The target is synaptotagmin.

Target sequence: MVVMVEMQVILEVEVQEKLGDICFSLRYVPTAGKLTVVILEAKNLKKMDVGGLSDPYVKIHLMQNGKRLKKKKTTIKKNTLNPYYNESFSFEVPFEQIQKVQVVVTVLDYDKIGKNDAIGKVFVGYNSTGAELRHWSDMLANPRRPIAQWHTLQVEEEVDAMLAVKK

Starting nanobody, numbered sequentially: QVQLAESGGGLVQPGGSLRLSCSASGGTDDLIKMGWYRQAPGKQRELVASILVSGREGTNYADSVKGRFTISRDNVEKRVYLEMNNLKPEDTAVYYCNAIDVDDEYWGQGTQVTVSS

In silico complex, binder last:
Amino acid sequence: MVVMVEMQVILEVEVQEKLGDICFSLRYVPTAGKLTVVILEAKNLKKMDVGGLSDPYVKIHLMQNGKRLKKKKTTIKKNTLNPYYNESFSFEVPFEQIQKVQVVVTVLDYDKIGKNDAIGKVFVGYNSTGAELRHWSDMLANPRRPIAQWHTLQVEEEVDAMLAVKK
Amino acid sequence: QVQLAESGGGLVQPGGSLRLSCSASGGTDDLIKMGWYRQAPGKQRELVASILVSGREGTNYADSVKGRFTISRDNVEKRVYLEMNNLKPEDTAVYYCNAIDVDDEYWGQGTQVTVSS
């Protein structure tokens, strides 16, 4: 009896909604203060509407102290849940600031008129945890070298709440 | 700069297997991702499989090949492999090795895979 209850709890955790995954590389050149993000691809993106086709694109925000310092975006890929981008974006981040910034990566669906809902979101950098923090740490430990990693997309509202947390 | 060399294509019967190999040479230290794309006559080039070669290992597969194809890497020699099992006639295409660094994308010359009885 007890074993069946524990298995049901495990199954309920595994039923959590899956939004997809995003892959990007990070490179930091400390002497030039150059941070480069390459948005490589996404996979298994959640379909947003029953009648709509997904036209995903990716926004990249450089953030510090709750302020958006820069915004970049990819091209739009039509009619796919597994888009391929391979698009490079560079930011000027002085060495003394690299530990204080966040890179926020948001996957959005352009498919709707006047409505670009987020499919999912992640961030690396200040106050990140888990796999996101490991990626940031790997980048810093390997100056001048691009380091790539897959990330699991999270619900926008939950990520936004984490971005607002001060330490 | 980066040069890609494919091998392992050929003619095989349905249900058969092939192993593709791609080696990268030249300025390969900054490669991020390698993979395989294919193009059948009259169709657009499509991803088959990709693998990260910098950072933590991670793979991506087209839905049509999941469970049948496996991509792997040899980081010492900057080489990737595609093991293709249970091949079907719809897998017939020219298979291209692909590699990405921060600034550029590189392609091999292509190798023909034909699945026919």
């Amino acid at each position: 009896m007890v074993v069946m209850v524990e298995m049901q709890v495990i199954l309920e955790v595994e039923v959590q909604e899956k939004l997809g995954d995003i892959c990007f590389s990070l490179r930091y050149v400390p002497t030039a203060g150059k941070l480069t993000v390459v948005i490589l691809e996404a996979k298994n993106l959640k379909k947003m509407d029953v009648g709509g086709l997904s036209d995903p694109y990716v926004k990249i925000h450089l953030m510090q102290n709750g302020k958006r310092l820069k915004k970049k975006k990819t091209t739009i890929k039509k009619n796919t849940l597994n888009p391929y981008y391979n698009e490079s974006f560079s930011f000027e981040v002085p060495f003394e600031q690299i530990q204080k910034v966040q890179v926020v990566v948001t996957v959005l669906d352009y498919d709707k008129i006047g409505k670009n809902d987020a499919i999912g979101k992640v961030f690396v950098g200040y106050n990140s945890t888990g796999a996101e923090l490991r990626h940031w740490s790997d980048m810093l430990a390997n100056p001048r070298r691009p380091i790539a990693q897959w990330h699991t997309l999270q619900v926008e509202e939950e990520v936004d709440a984490m971005l607002a947390v001060k330490k | 700069q980066v040069q890609l060399a494919e091998s392992g294509g050929g003619l095989v019967q349905p249900g058969g297997s092939l192993r593709l190999s791609c080696s990268a040479s030249g300025g390969t230290d900054d490669l991020i991702k390698m993979g395989w794309y294919r193009q059948a006559p009259g169709k657009q080039r499509e991803l088959v499989a990709s693998i990260l070669v910098s950072g933590r290992e991670g793979t991506n597969y087209a839905d049509s090949v999941k469970g049948r194809f496996t991509i792997s890497r040899d980081n010492v020699e900057k080489r990737v492999y595609l093991e293709m099992n249970n091949l079907k006639p719809e897998d017939t295409a020219v298979y291209y090795c692909n590699a990405i660094d921060v600034d550029d994308e590189y392609w091999g010359q292509g190798t023909q895979v034909t699945v026919s009885s």

All structures and outcomes here were computed, with each verdict resting on a modelled interface and none on an experiment.

The first mutant, Ile32→Phe/Arg56→Ser, was far inferior by the score to the starting design, which served as the reference. In CDR1, Ile32 had rested against target Ser25, Leu40 and Pro146; in CDR2, Arg56 had formed a salt bridge with target Asp138. The mutant could not be placed reliably, and this pair alone did not separate the two effects.

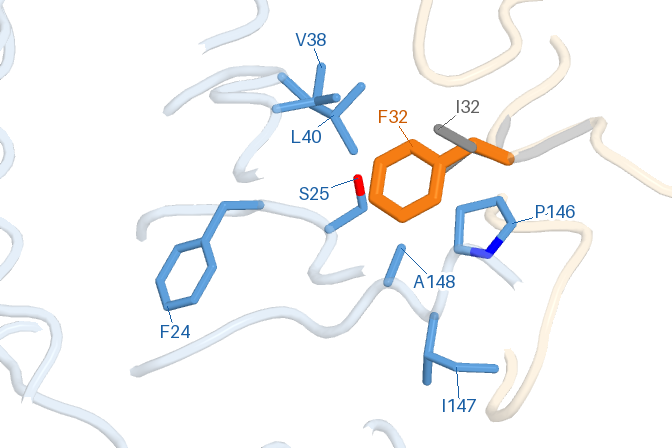
Ile32→Phe overlaid on the reference pose near target Ser25, Leu40 and Pro146, with the old side chain gray, the new one orange and target residues blue. Here and below, any dashes link polar atoms that lie close in one sampled model; the discussion ignores those that don't recur across predictions.

Ser54→Asn, in CDR2, was predicted to be harmful. Like serine, asparagine hydrogen-bonded to the backbone of target Pro146 and kept the main-chain bond with Ala148, so the contacts did not explain the decline.

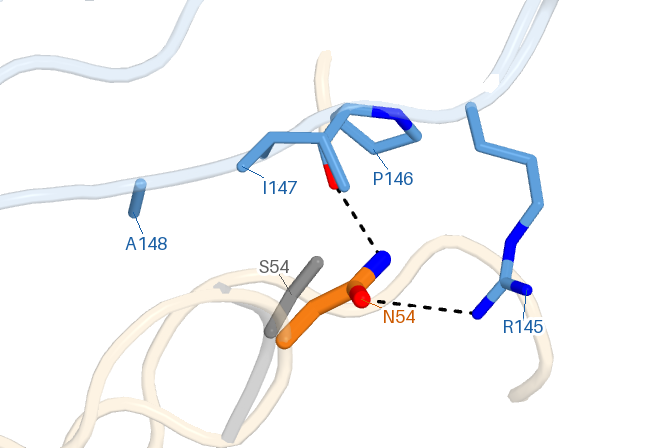
Ser54→Asn beside target Pro146 and Ala148.

With Ile32→Phe alone, predicted affinity was much lower. No dependable pose emerged, so this replacement was enough to account for the first mutant's result. The patch formed by target Ser25, Leu40 and Pro146 seemed to suit a branched aliphatic group better than a rigid ring.

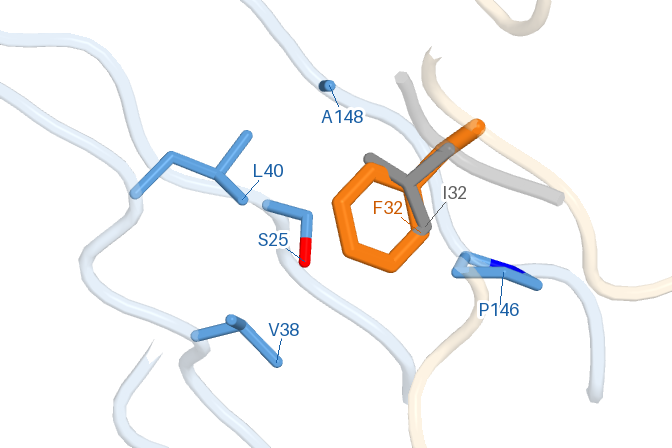
Ile32→Phe among target Ser25, Val38, Leu40 and Pro146.

Leu52→Tyr, in CDR2, was expected to reduce affinity sharply. Leucine had nestled against target Cys23, Ala148, Gln149 and Trp150. Tyrosine gave up the last two, reaching Leu40 and hydrogen-bonding to Glu41 instead. Despite some new contacts elsewhere, binder Ser50 lost its bond to Glu41 and binder Lys33 its bond to target Asn86, suggesting that the ring disturbed its neighbours.

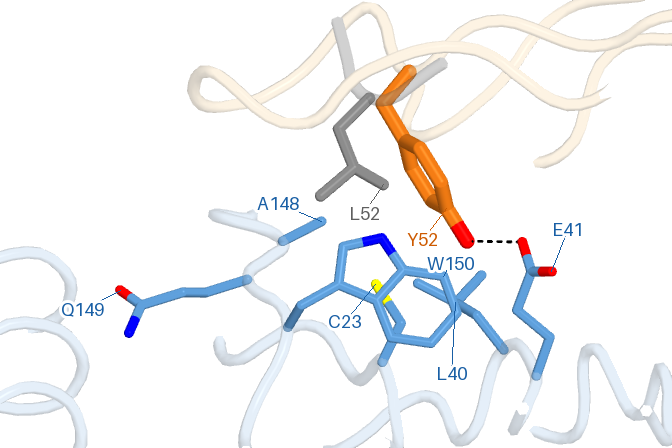
Leu52→Tyr with target Cys23, Leu40, Glu41 and Trp150.

Ile32→Phe/Asp103→Glu scored far below the reference. This time Phe32 was placed, adding target Val38 and Ala148 to isoleucine's partners, but binder Lys33, Ser50 and Ser54 each lost a hydrogen bond. CDR3 position 103 had no consistent partner with either acid. The ring's wider reach probably came at the expense of the surrounding fit.

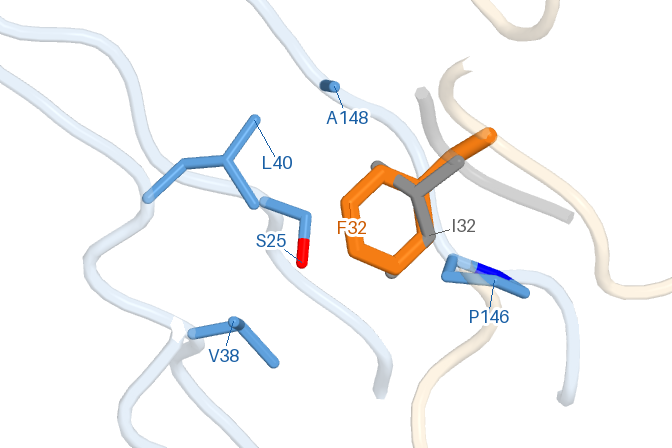
Ile32→Phe near target Ser25, Val38, Leu40, Pro146 and Ala148.

Leu52→His/Gly55→Glu was predicted to be very harmful. It put a polar ring in place of leucine's hydrophobic packing and a charged side chain where CDR2 had just grazed target Ile147 and Ala148. The model found no trustworthy pose, and either replacement could have been responsible.

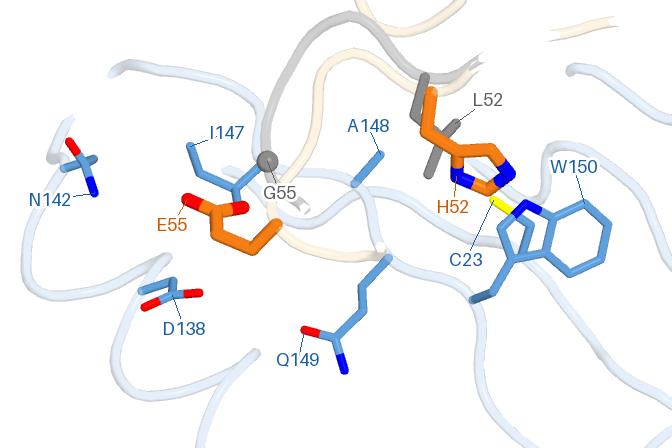
Leu52→His/Gly55→Glu overlaid on the reference pose near target Cys23, Ile147, Ala148 and Trp150.

Ile32→Trp/Ser54→Trp was expected to hurt badly. Again the binding pose was uncertain. Both original residues had contacted target Pro146, so two bulky indoles may have crowded that area, although their separate effects were unknown.

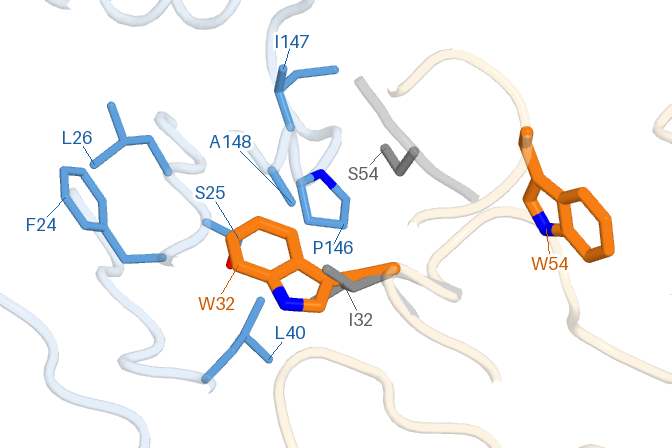
Ile32→Trp/Ser54→Trp overlaid on the reference pose near target Ser25, Leu40, Pro146 and Ala148.

For Ser54→Ile, predicted affinity fell steeply. Serine's hydrogen bonds to the target backbone gave way to glancing contact with Arg145, Pro146 and Ala148, and binder Asp30 also left Pro146. Isoleucine has no side-chain hydrogen-bond donor; since asparagine had kept the bonds and still scored lower, small size probably mattered here too.

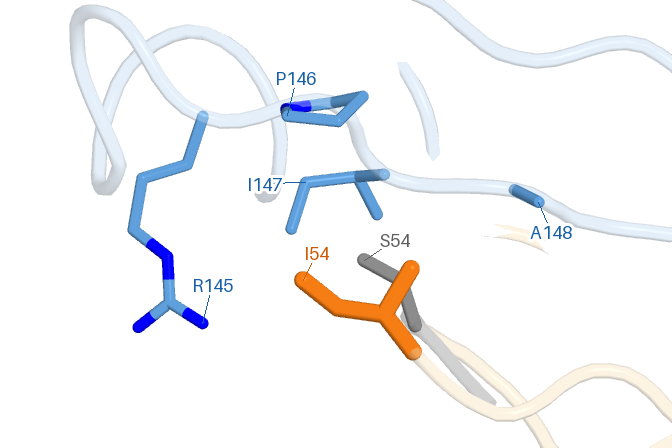
Ser54→Ile beside target Arg145, Pro146 and Ala148.

Gly58→Lys, in CDR2, proved far inferior by the score. Lysine lay against target Trp150, which glycine had only brushed, but binder Leu52 lost its own contact with that ring. Although binder Ser54 and Arg56 gained contacts, the Lys33 bond to target Asn86 and the Ser50 bond to target Glu41 disappeared. The long side chain may have shifted the loop.

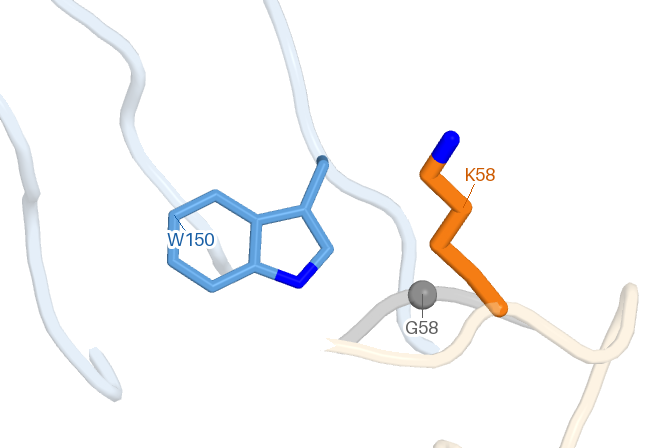
Gly58→Lys next to target Trp150.

A large drop in affinity was predicted for Leu52→Gln. Glutamine still touched target Cys23 and Ala148, but it traded packing against Gln149 and Trp150 for hydrogen bonds to Trp150 and the Ala148 backbone. As with tyrosine, polar bonds appeared to be a poor substitute for leucine's nonpolar fit.

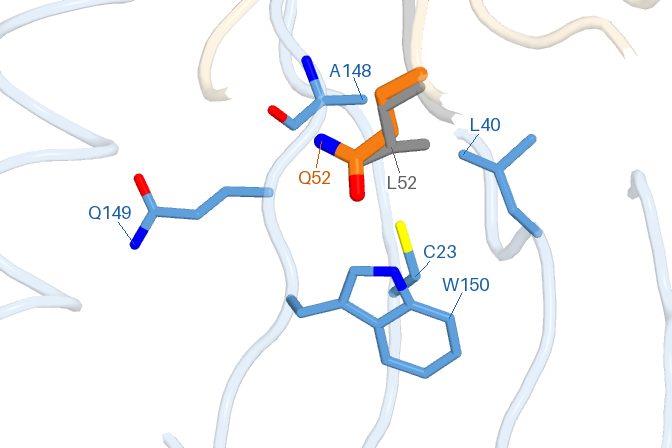
Leu52→Gln with target Cys23, Ala148, Gln149 and Trp150.

Ile100→Leu, in CDR3, was predicted to be harmless but brought no gain, and was not kept. Both isomers leaned on target Asn86. Binder Lys33 lost its hydrogen bond to that residue, showing that this bond alone did not decide the outcome.

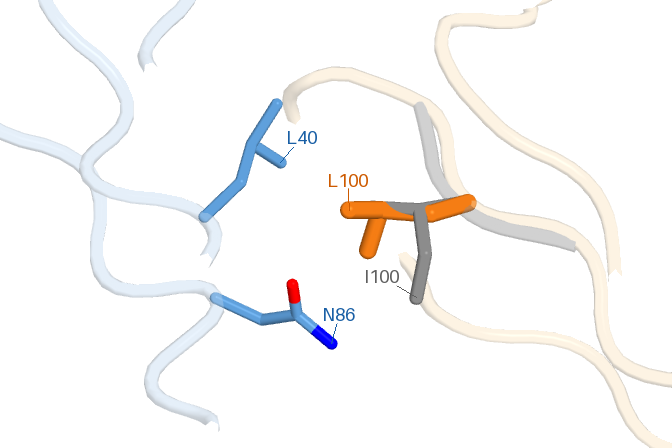
Ile100→Leu near target Leu40 and Asn86.

Thr59→Arg/Ile100→Leu left predicted affinity about level, and the reference stayed. CDR2 position 59 bonded to target Lys43 through its main chain, which arginine could do as well as threonine. Leu100 now reached target Leu40 as well as Asn86, while binder Asn60 stopped packing against target Glu41.

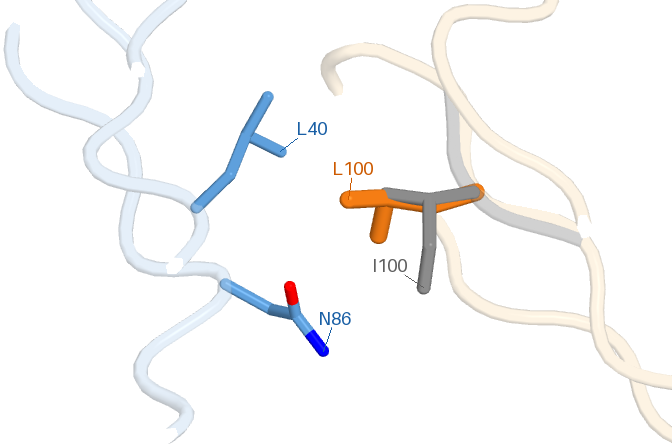
Ile100→Leu with target Leu40 and Asn86.

Ser50→Pro/Arg56→Tyr was expected to reduce affinity greatly. Proline, lacking a hydroxyl, lost the CDR2 hydrogen bond to target Glu41. Tyr56 hydrogen-bonded to target Arg134 and Asp138, but the salt bridge and the main-chain bond to Ala148 were gone. Binder Leu52 also withdrew from target Gln149 and Trp150. The damage could not be assigned to either replacement.

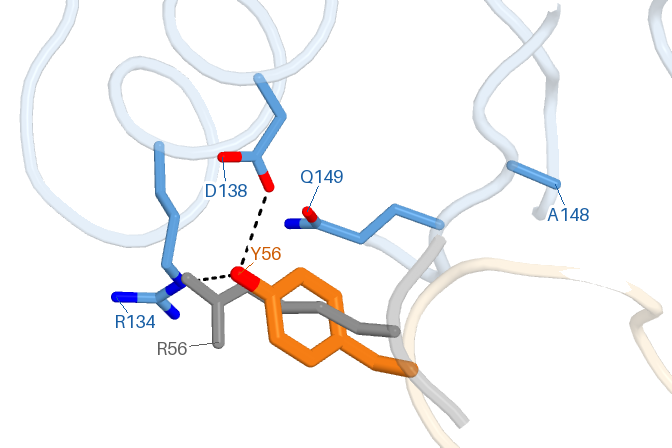
Arg56→Tyr with target Arg134, Asp138, Ala148 and Gln149.

Ile100→Val was predicted to be helpful, and this mutant became the reference. Though one carbon shorter, valine contacted target Leu40 as well as Asn86. Binder Ile32 gained target Val38, Lys33 gained Leu40, and Arg56 gained Arg134. Leucine had also reached Leu40 once without benefit, so the likelier explanation was that a smaller side chain let neighbouring residues settle closer.

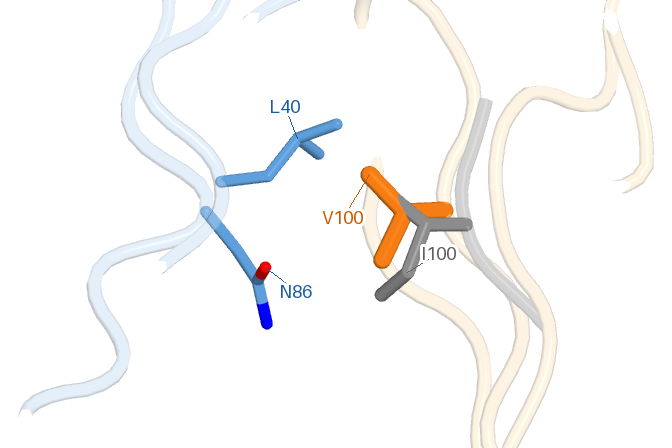
Ile100→Val beside target Leu40 and Asn86.

On the Val100 reference, Arg56→Ser was expected to enhance affinity, and it was carried forward. Arginine had paired with target Asp138 but also pressed against the positively charged Arg134. Serine dropped both interactions while keeping the main-chain bond to Ala148 and the contact with Gln149. Relief of repulsion plausibly outweighed the lost salt bridge. In the first mutant, Phe32 may have masked this benefit.

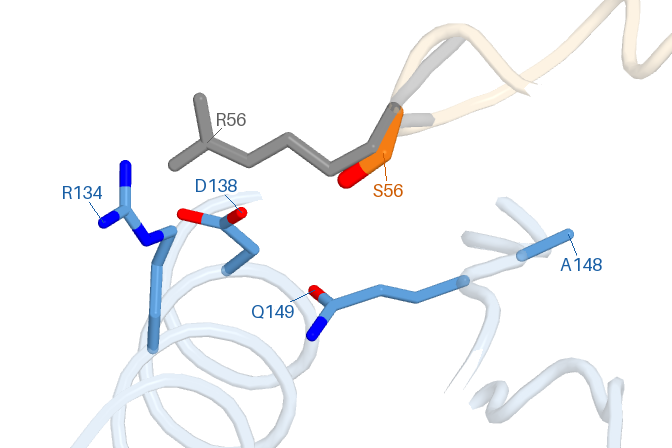
Arg56→Ser near target Arg134, Asp138, Ala148 and Gln149.

Gly58→Ser/Glu105→Gln was superior by the score and became the next reference. Ser58, like glycine, only skimmed target Trp150, and in CDR3 the neutral Gln105 kept glutamate's packing and hydrogen bond with target Asn86. The contact changes lay elsewhere: framework Tyr37 bonded to Asn86, the main chain of framework Arg45 to target Tyr84, and binder Ser54 made a new bond to the target's Ala148 backbone, while binder Thr59 lost target Lys43. Neither replacement was tested alone, so the credit belonged to the pair.

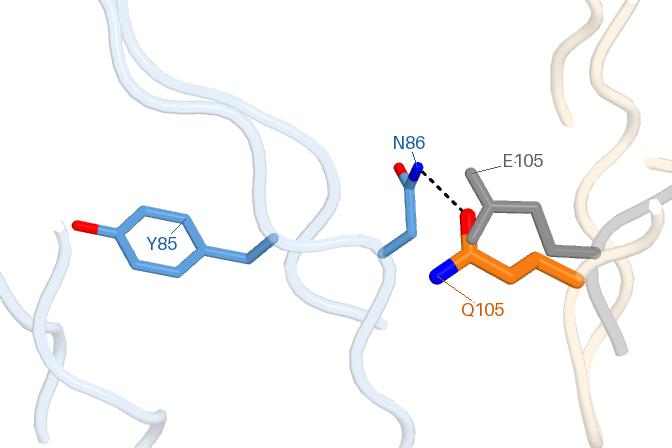
Glu105→Gln beside target Tyr85 and Asn86.

Ser50→Tyr gave a much lower predicted affinity than that reference and was dropped. Tyrosine kept the hydrogen bond to target Glu41 and added packing against it. However, framework Tyr37 lost target Tyr84 and Asn86, and binder Asp30 lost target Pro146, with only binder Val102 gaining target Val38. The bulky ring probably disturbed how the framework met the target.

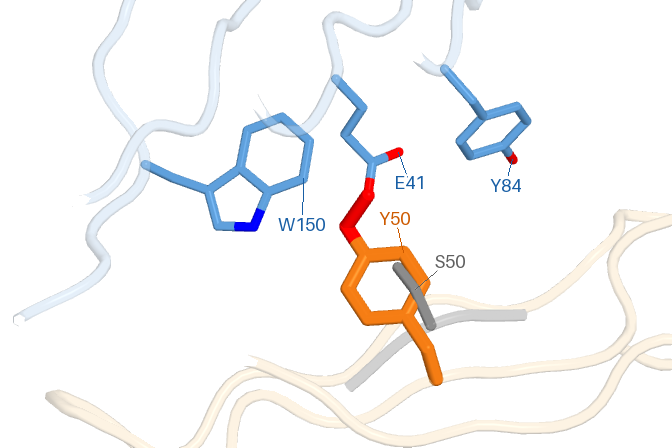
Ser50→Tyr with target Glu41, Tyr84 and Trp150.

The best design carried Arg56→Ser/Gly58→Ser/Ile100→Val/Glu105→Gln. It was far superior to the start by the score, with a confidently predicted interface.

Final sequence: QVQLAESGGGLVQPGGSLRLSCSASGGTDDLIKMGWYRQAPGKQRELVASILVSGSESTNYADSVKGRFTISRDNVEKRVYLEMNNLKPEDTAVYYCNAVDVDDQYWGQGTQVTVSS

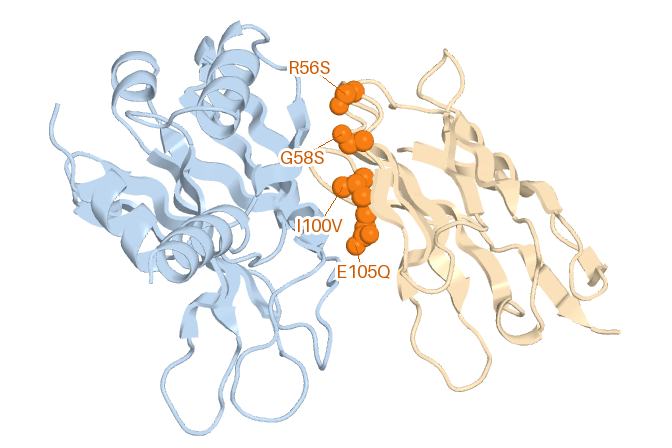
The final complex, with the target pale blue, the binder pale orange and the side chains that differ from the start as orange spheres.

Overall, the predictions favored modest aliphatic side chains against the target's strands: binder Ile32 on Ser25, Val38, Leu40 and Pro146, Leu52 on Cys23 and Ala148, and Val100 on Leu40 and Asn86. Polar partners surrounded them. Target Glu41 took a salt bridge from binder Lys33 and hydrogen bonds from Ser50 and Asn60, while target Asn86 bonded to binder Lys33, Tyr37 and Gln105. Binder Asp30 and Val102 added packing on target Pro146, and the framework held target Tyr84.

In CDR2, the predictions favored small hydroxyl side chains at 50 and 54, serine over arginine at 56 near target Arg134, and a small residue at 58. They disfavored aromatic rings at 32, 50 and 52, polar replacements for Leu52, larger residues at 54 and lysine at 58, even when these made new contacts.